# Nanobody mutations against a bacterial S-adenosylmethionine decarboxylase

The binder, a nanobody, covered a largely helical surface of the S-adenosylmethionine decarboxylase proenzyme, formed by two helical stretches and their adjoining loops. All structures and changes in binding came from computation, not experiment.

Target: MKNQSTPTINQFVGLVKTNPFENSLEAIEQLAGSIVNDLNLNVVKKFSHTFSPKGITLIYILSESHLVIHTWPELGVIHIDLATCSFRTLEGFKKTLKHALYDYNNHSIRVKQIDIDKL

Starting nanobody: QVQLQESGGGLVQAGGSLRLSCVASGRSFGFKNAVWFRQAPGKERKFVAAIRGDYIKYAESVKGRFTISRDNAKNTVHLQMNSLKPEDTAVYYCHSYDGADEEEYWGKGTQVTVSS

In silico complex, binder last:
Amino acid sequence: MKNQSTPTINQFVGLVKTNPFENSLEAIEQLAGSIVNDLNLNVVKKFSHTFSPKGITLIYILSESHLVIHTWPELGVIHIDLATCSFRTLEGFKKTLKHALYDYNNHSIRVKQIDIDKL
Amino acid sequence: QVQLQESGGGLVQAGGSLRLSCVASGRSFGFKNAVWFRQAPGKERKFVAAIRGDYIKYAESVKGRFTISRDNAKNTVHLQMNSLKPEDTAVYYCHSYDGADEEEYWGKGTQVTVSS
């Protein structure tokens, strides 16, 4: 049981392997949008950068922390960082990624929760 | 507890139309997202269309023919299926994920059969 007088930060990392995938800002924004909508998170600001020749970094500032997505289309990799103050479980995070990726080709998902108090 | 019920399936000739509905009941939390899947006999269940907040996505095979929509007042999601083809024959399932409860909800499915 966590003390309400200190902030609770749940940090999760997801590594998705899928090839091919559509590496466009529109597609990655749809992926990010699916994740935040499924988790009922509020987006405050959005930033992105498309690297030459490859890769997209998308950053959503959330009212309770952030979502970051990086893509490596040449490796068939999507990396997802989620930090949130509201309670979420590792299994719930993995389930959310599975739902957001239902139409992605032949994908695998690995997830890990980062707990700074247990490093 | 949320329960999903599909309706609107049936037998239709190729080129015809059907409108599927998925109604959520058991409590009033509203559809924030819904996904339609379909499963042909002996095949894996496949993604058809999704509506998640303001985001809508379609499988390539149904783009331009199917339209997903949400009626929040009736806690219902619809799938309008036009220009139906025999390969659209399947059981269609409604799915929703409640991120607050970390729960998946599936309907029992509705049969769509498209004859040539």

Residues are numbered sequentially along each chain, without an antibody numbering scheme. Every mutation was in the nanobody, and each mutant was built from and compared with the working design, the best so far.

## Y97F and G99Q

Predicted affinity fell with Y97F and G99Q in CDR3. Y97 had rested against target D38, K95, T96 and H99 and hydrogen-bonded to G92 and T96, while G99 had made a backbone hydrogen bond with target D38. The mutant could not be placed reliably, leaving the cause unresolved.

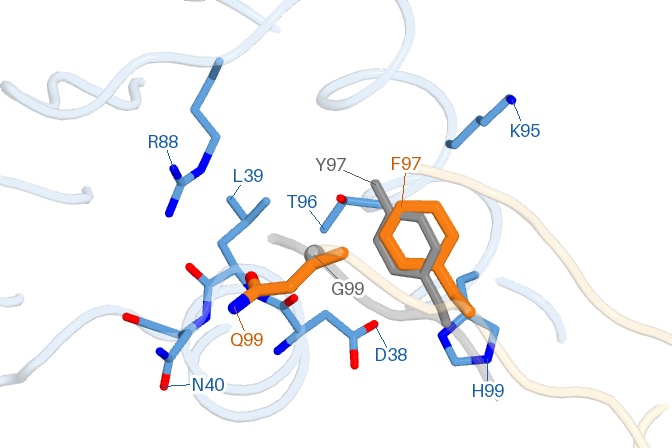
Y97F and G99Q near target D38, T96 and H99, with old side chains gray, new ones orange and target residues blue. Here and below, any dashes link polar atoms that lie close in one sampled model; some don't hold up in repeat predictions, and the text doesn't count them.

## E102L and E104I

The CDR3 pair E102L and E104I gave a large predicted loss. E102 had hydrogen-bonded to target T89, and E104 had lain against target K95 and H99. Leucine cannot make those side-chain bonds, but without a dependable model neither mutation could be singled out.

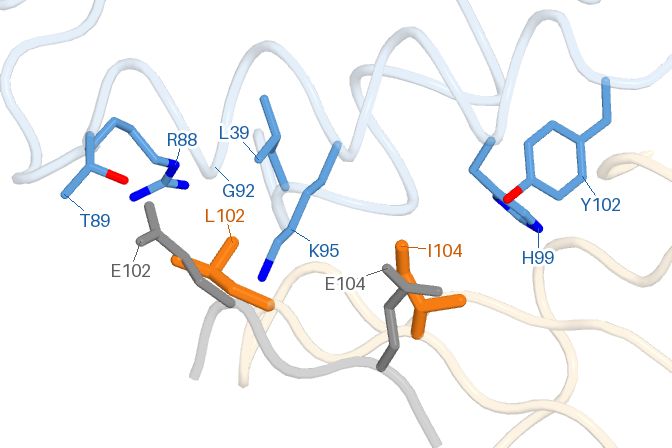
E102L and E104I near target T89, K95 and H99.

## Y97R

Y97R alone decreased predicted affinity. Arginine kept the hydrogen bonds to target G92 and T96 and formed a salt bridge with D38, but lost the ring's close fit against D38, K95, T96 and H99. Nonpolar contact therefore seemed more valuable here than an added charge pair.

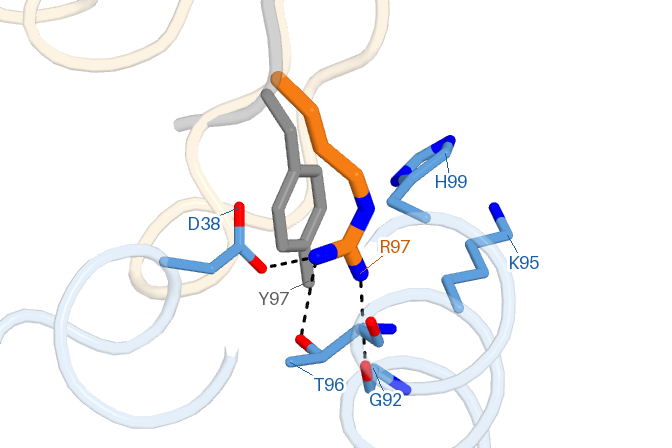
Y97R beside target D38, G92 and T96.

## Y55R and Y97F

Y55R in CDR2, combined with Y97F, left predicted affinity about the same. R55 retained contact with target G33 but not Q30. F97 preserved the ring contacts without the hydrogen bonds, suggesting that the hydroxyl was dispensable and that G99Q may have caused the earlier loss.

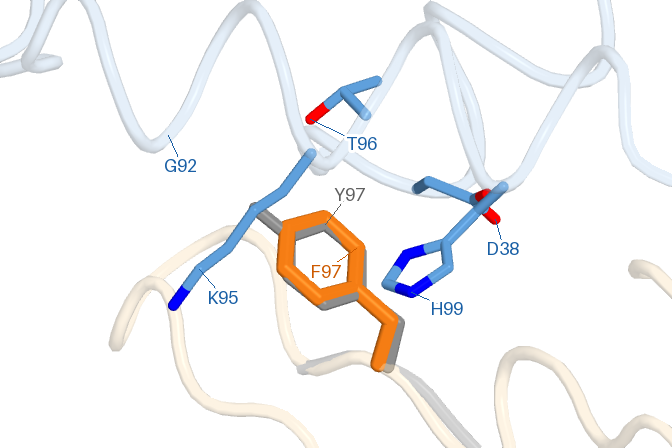
Y97F beside target D38, K95, T96 and H99.

## Y55S and K57Y

The predicted effect of Y55S and K57Y in CDR2 was negative. The small serine left target Q30 and G33 and only grazed N37. Y57 hydrogen-bonded to the target Q30 backbone but gave up lysine's salt bridge with target D103. Either loss could have been responsible.

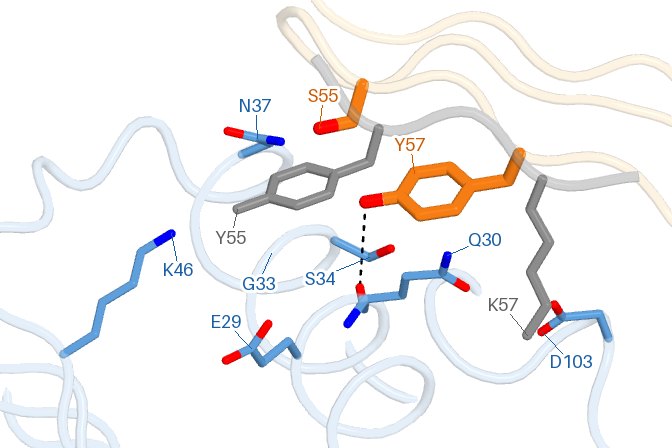
Y55S and K57Y near target Q30, G33 and D103.

## H95S and Y97H

Together, H95S and Y97H in CDR3 were expected to reduce affinity. H95 had leaned on target Y102, and both replacements were smaller, which might have thinned the interface. No trustworthy arrangement emerged to check this.

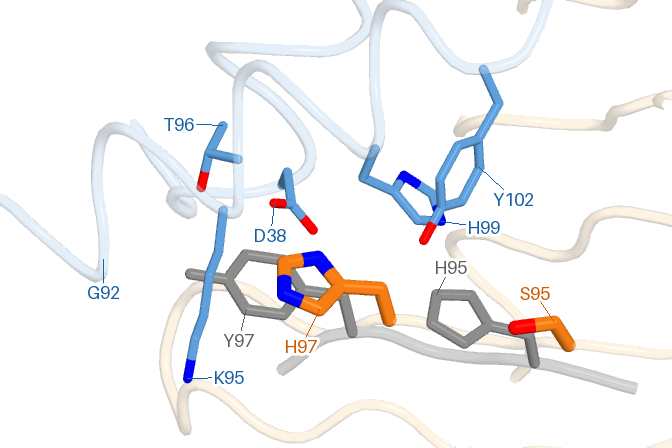
H95S and Y97H near target T96, H99 and Y102.

## R52Y and Y97L

Predicted affinity held roughly steady with R52Y in CDR2 and Y97L. Y52 lacked arginine's salt bridge with target D38, but kept the bond to the H99 backbone and lay against S34, H99 and A100. L97 touched only target T96 and H99, while binder N33 and V35 gained contact with H99. New nonpolar contacts may have offset the lost polar ones.

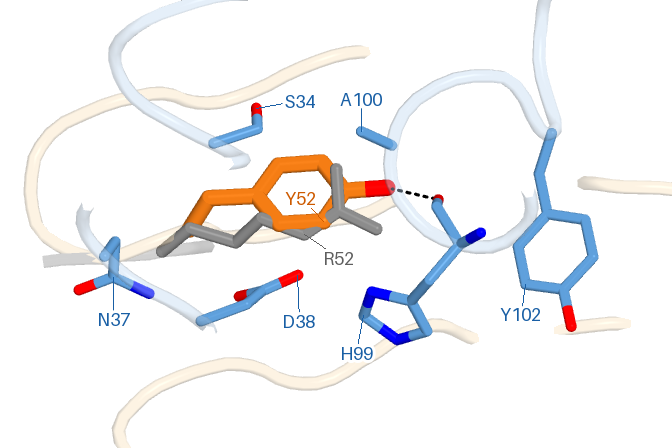
R52Y beside target S34, D38, H99 and A100.

## K32D and R52N

K32D in CDR1, paired with R52N, produced a predicted loss. K32 had hydrogen-bonded to target N37 and N40, whereas D32 scarcely reached N37. N52 bonded to target N37 and D38 but lost the salt bridge and the bond to H99. Removing positive charge and adding negative charge near the acidic D38 was plausibly unfavorable.

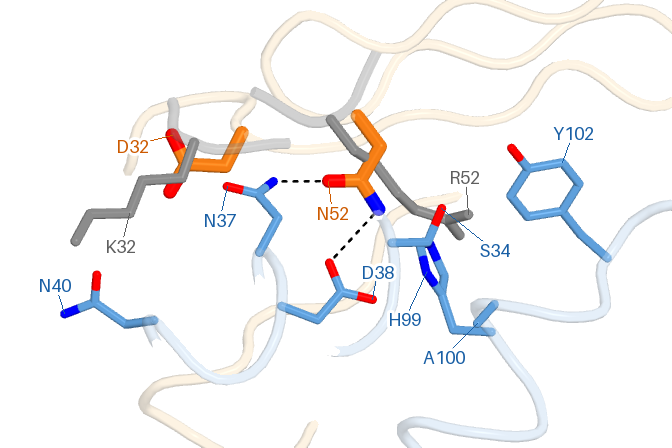
K32D and R52N near target N37, D38 and N40.

## G99K and E102D

With G99K and E102D, predicted affinity decreased. Lysine might have disturbed glycine's backbone pairing with target D38, and the shorter aspartate might have fallen short of target T89. Both explanations remained tentative because the mutant's position was uncertain.

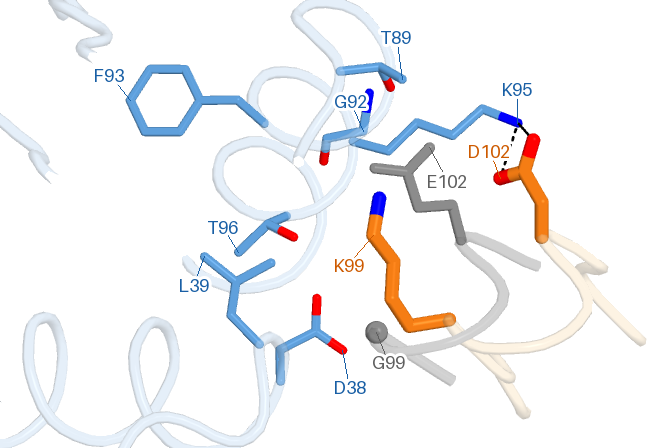
G99K and E102D near target D38, T89 and G92.

## Y55Q

Y55Q made little difference to predicted affinity. Glutamine maintained contact with target Q30 and G33 and added hydrogen bonds to the backbone of E29, Q30 and S34. Such bonds may only repay the cost of displacing water.

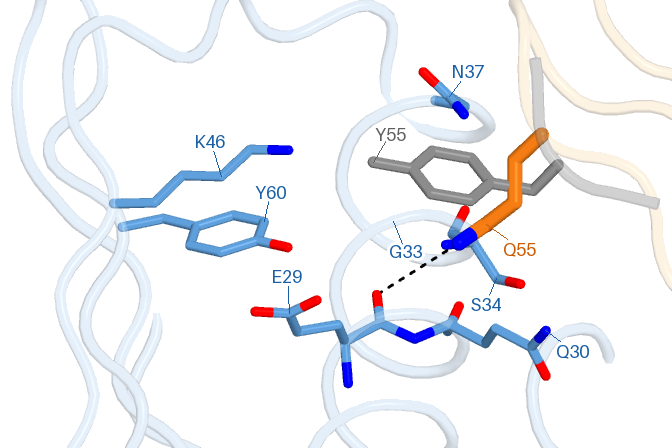
Y55Q beside target E29, Q30, G33 and S34.

## N33H and R52M

Predicted affinity fell for N33H in CDR1 with R52M. H33 merely brushed target D38, to which asparagine had hydrogen-bonded. M52 retained only contact with target S34, and binder Y97 lost its bond to target T96. Weakening the hold on D38 from both positions offered a likely explanation.

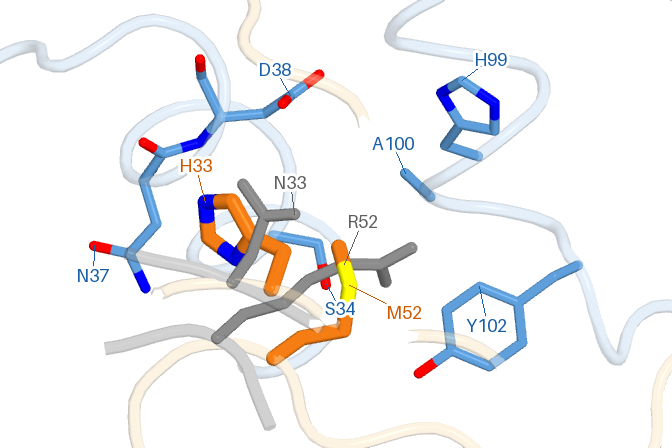
N33H and R52M near target S34, D38 and H99.

## N33R and E104N

N33R and E104N were expected to reduce affinity sharply. They replaced a hydrogen-bond partner of target D38 and a residue lying against target K95 and H99. Arginine may have been too bulky despite its complementary charge, but the modelled complex was too uncertain to tell.

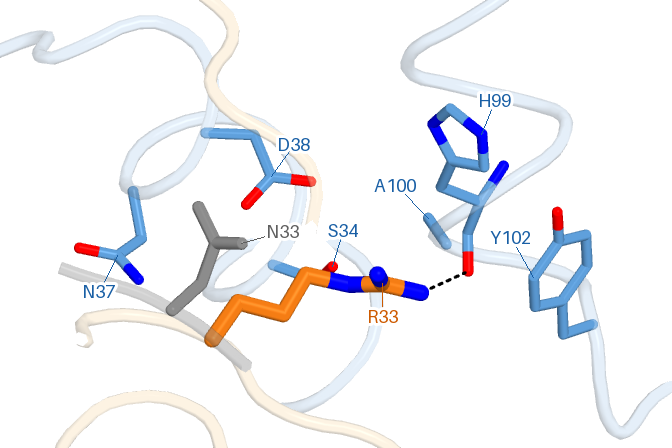
N33R near target N37, D38 and H99.

## Y55L

Y55L increased predicted affinity and entered the working design. Leucine sat against target G33, without tyrosine's contact with Q30. A compact nonpolar side chain may suit the flat helix surface at a glycine, although the contacts alone did not explain the gain.

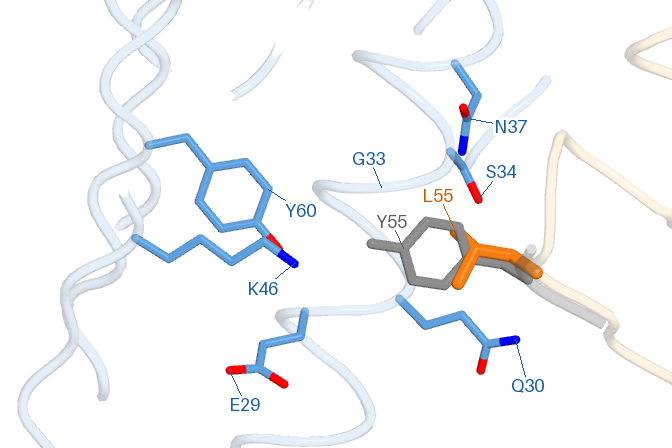
Y55L beside target Q30, G33 and S34.

## S28D and E104M

S28D in CDR1, together with E104M, gave a predicted gain, and both were carried forward. Position 28 had no stable target contact before or after. In the working design E104 had hydrogen-bonded to target H99; methionine instead lay against K95, possibly favoring its hydrocarbon stem. Binder K32 and N33 gained bonds to target N37 and H99, respectively, while R52 and H95 lost bonds to target S34 and H99. Neither mutation could be credited separately.

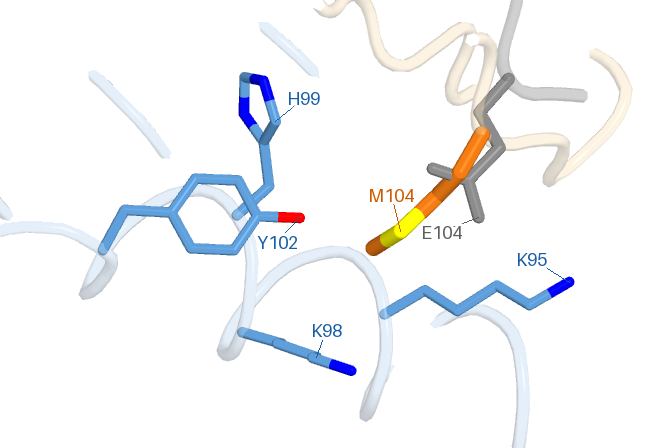
E104M beside target K95 and H99.

## V35E

The predicted effect of V35E in CDR1 was strongly negative. Valine had nestled against target H99 and Y102. Glutamate hydrogen-bonded to H99 but left Y102, and binder K32 lost its backbone bond to target N37, while N33 and R52 lost bonds to H99. A charge in this snug spot probably disrupted its surroundings.

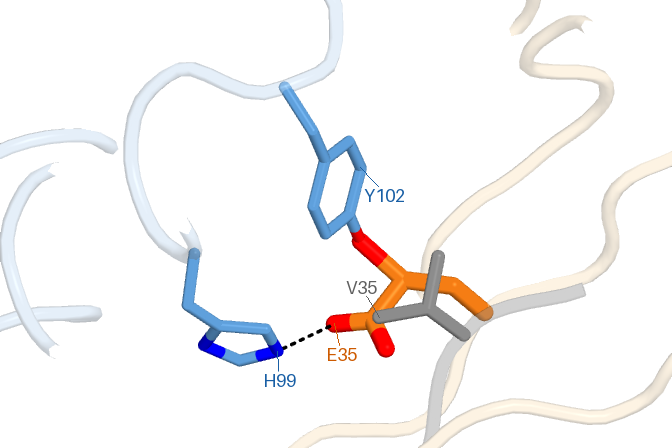
V35E beside target H99 and Y102.

## E103W and M104Y

Predicted affinity rose with E103W and M104Y in CDR3, and both were retained. Position 103 made no lasting target contact in either form, and Y104 kept the contact with target K95. Binder K32 traded its own backbone bond for bonds to the target N37 and D38 backbone, while N33 left H99. Loop reshaping or reduced negative charge may have contributed, but the contacts gave no clear cause.

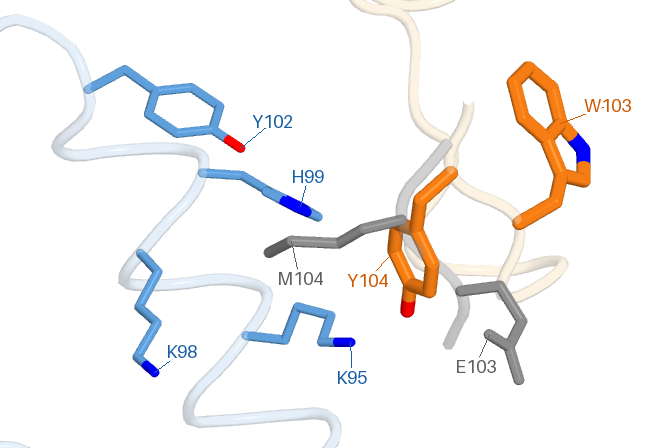
E103W and M104Y near target K95, K98 and H99.

## The final design

The best design overall carried S28D, Y55L, E103W and E104Y. Its predicted affinity was far higher than that of the start, and its interface was modelled with confidence.

Final nanobody: QVQLQESGGGLVQAGGSLRLSCVASGRDFGFKNAVWFRQAPGKERKFVAAIRGDLIKYAESVKGRFTISRDNAKNTVHLQMNSLKPEDTAVYYCHSYDGADEWYYWGKGTQVTVSS

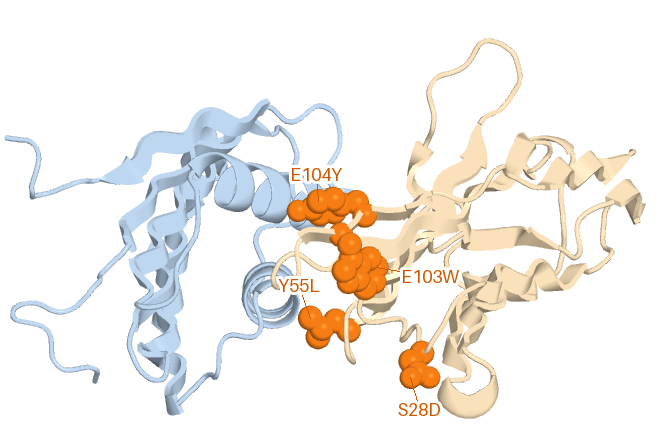
The final complex, with the target pale blue, the binder pale orange and side chains that differ from the start as orange spheres.

## What the target favored

The predictions favored hydrogen-bonding partners around target N37, D38 and N40, supplied by binder K32, N33 and the backbone of G99 and A100. Every mutant altering position 32, 33 or 99 lost predicted affinity, although each carried a second mutation. Binder R52 ended up bonded to the target H99 backbone and salt-bridged to D103, which binder K57 also touched.

Around target H99 and Y102, the models favored nonpolar or aromatic surface from binder V35, Y97, H95 and framework F37 and F47. Leucine was preferred at binder position 55, over target G33. Methionine or tyrosine at binder position 104, against target K95, accompanied predicted gains, whereas isoleucine and asparagine appeared in pairs with large predicted losses.

The clearest changes to avoid were glutamate at binder position 35 and arginine at 97, and both pairs replacing binder E102 also fared poorly. Adding a hydrogen bond or salt bridge did not compensate, in these predictions, for giving up a close nonpolar fit at 35 or 97.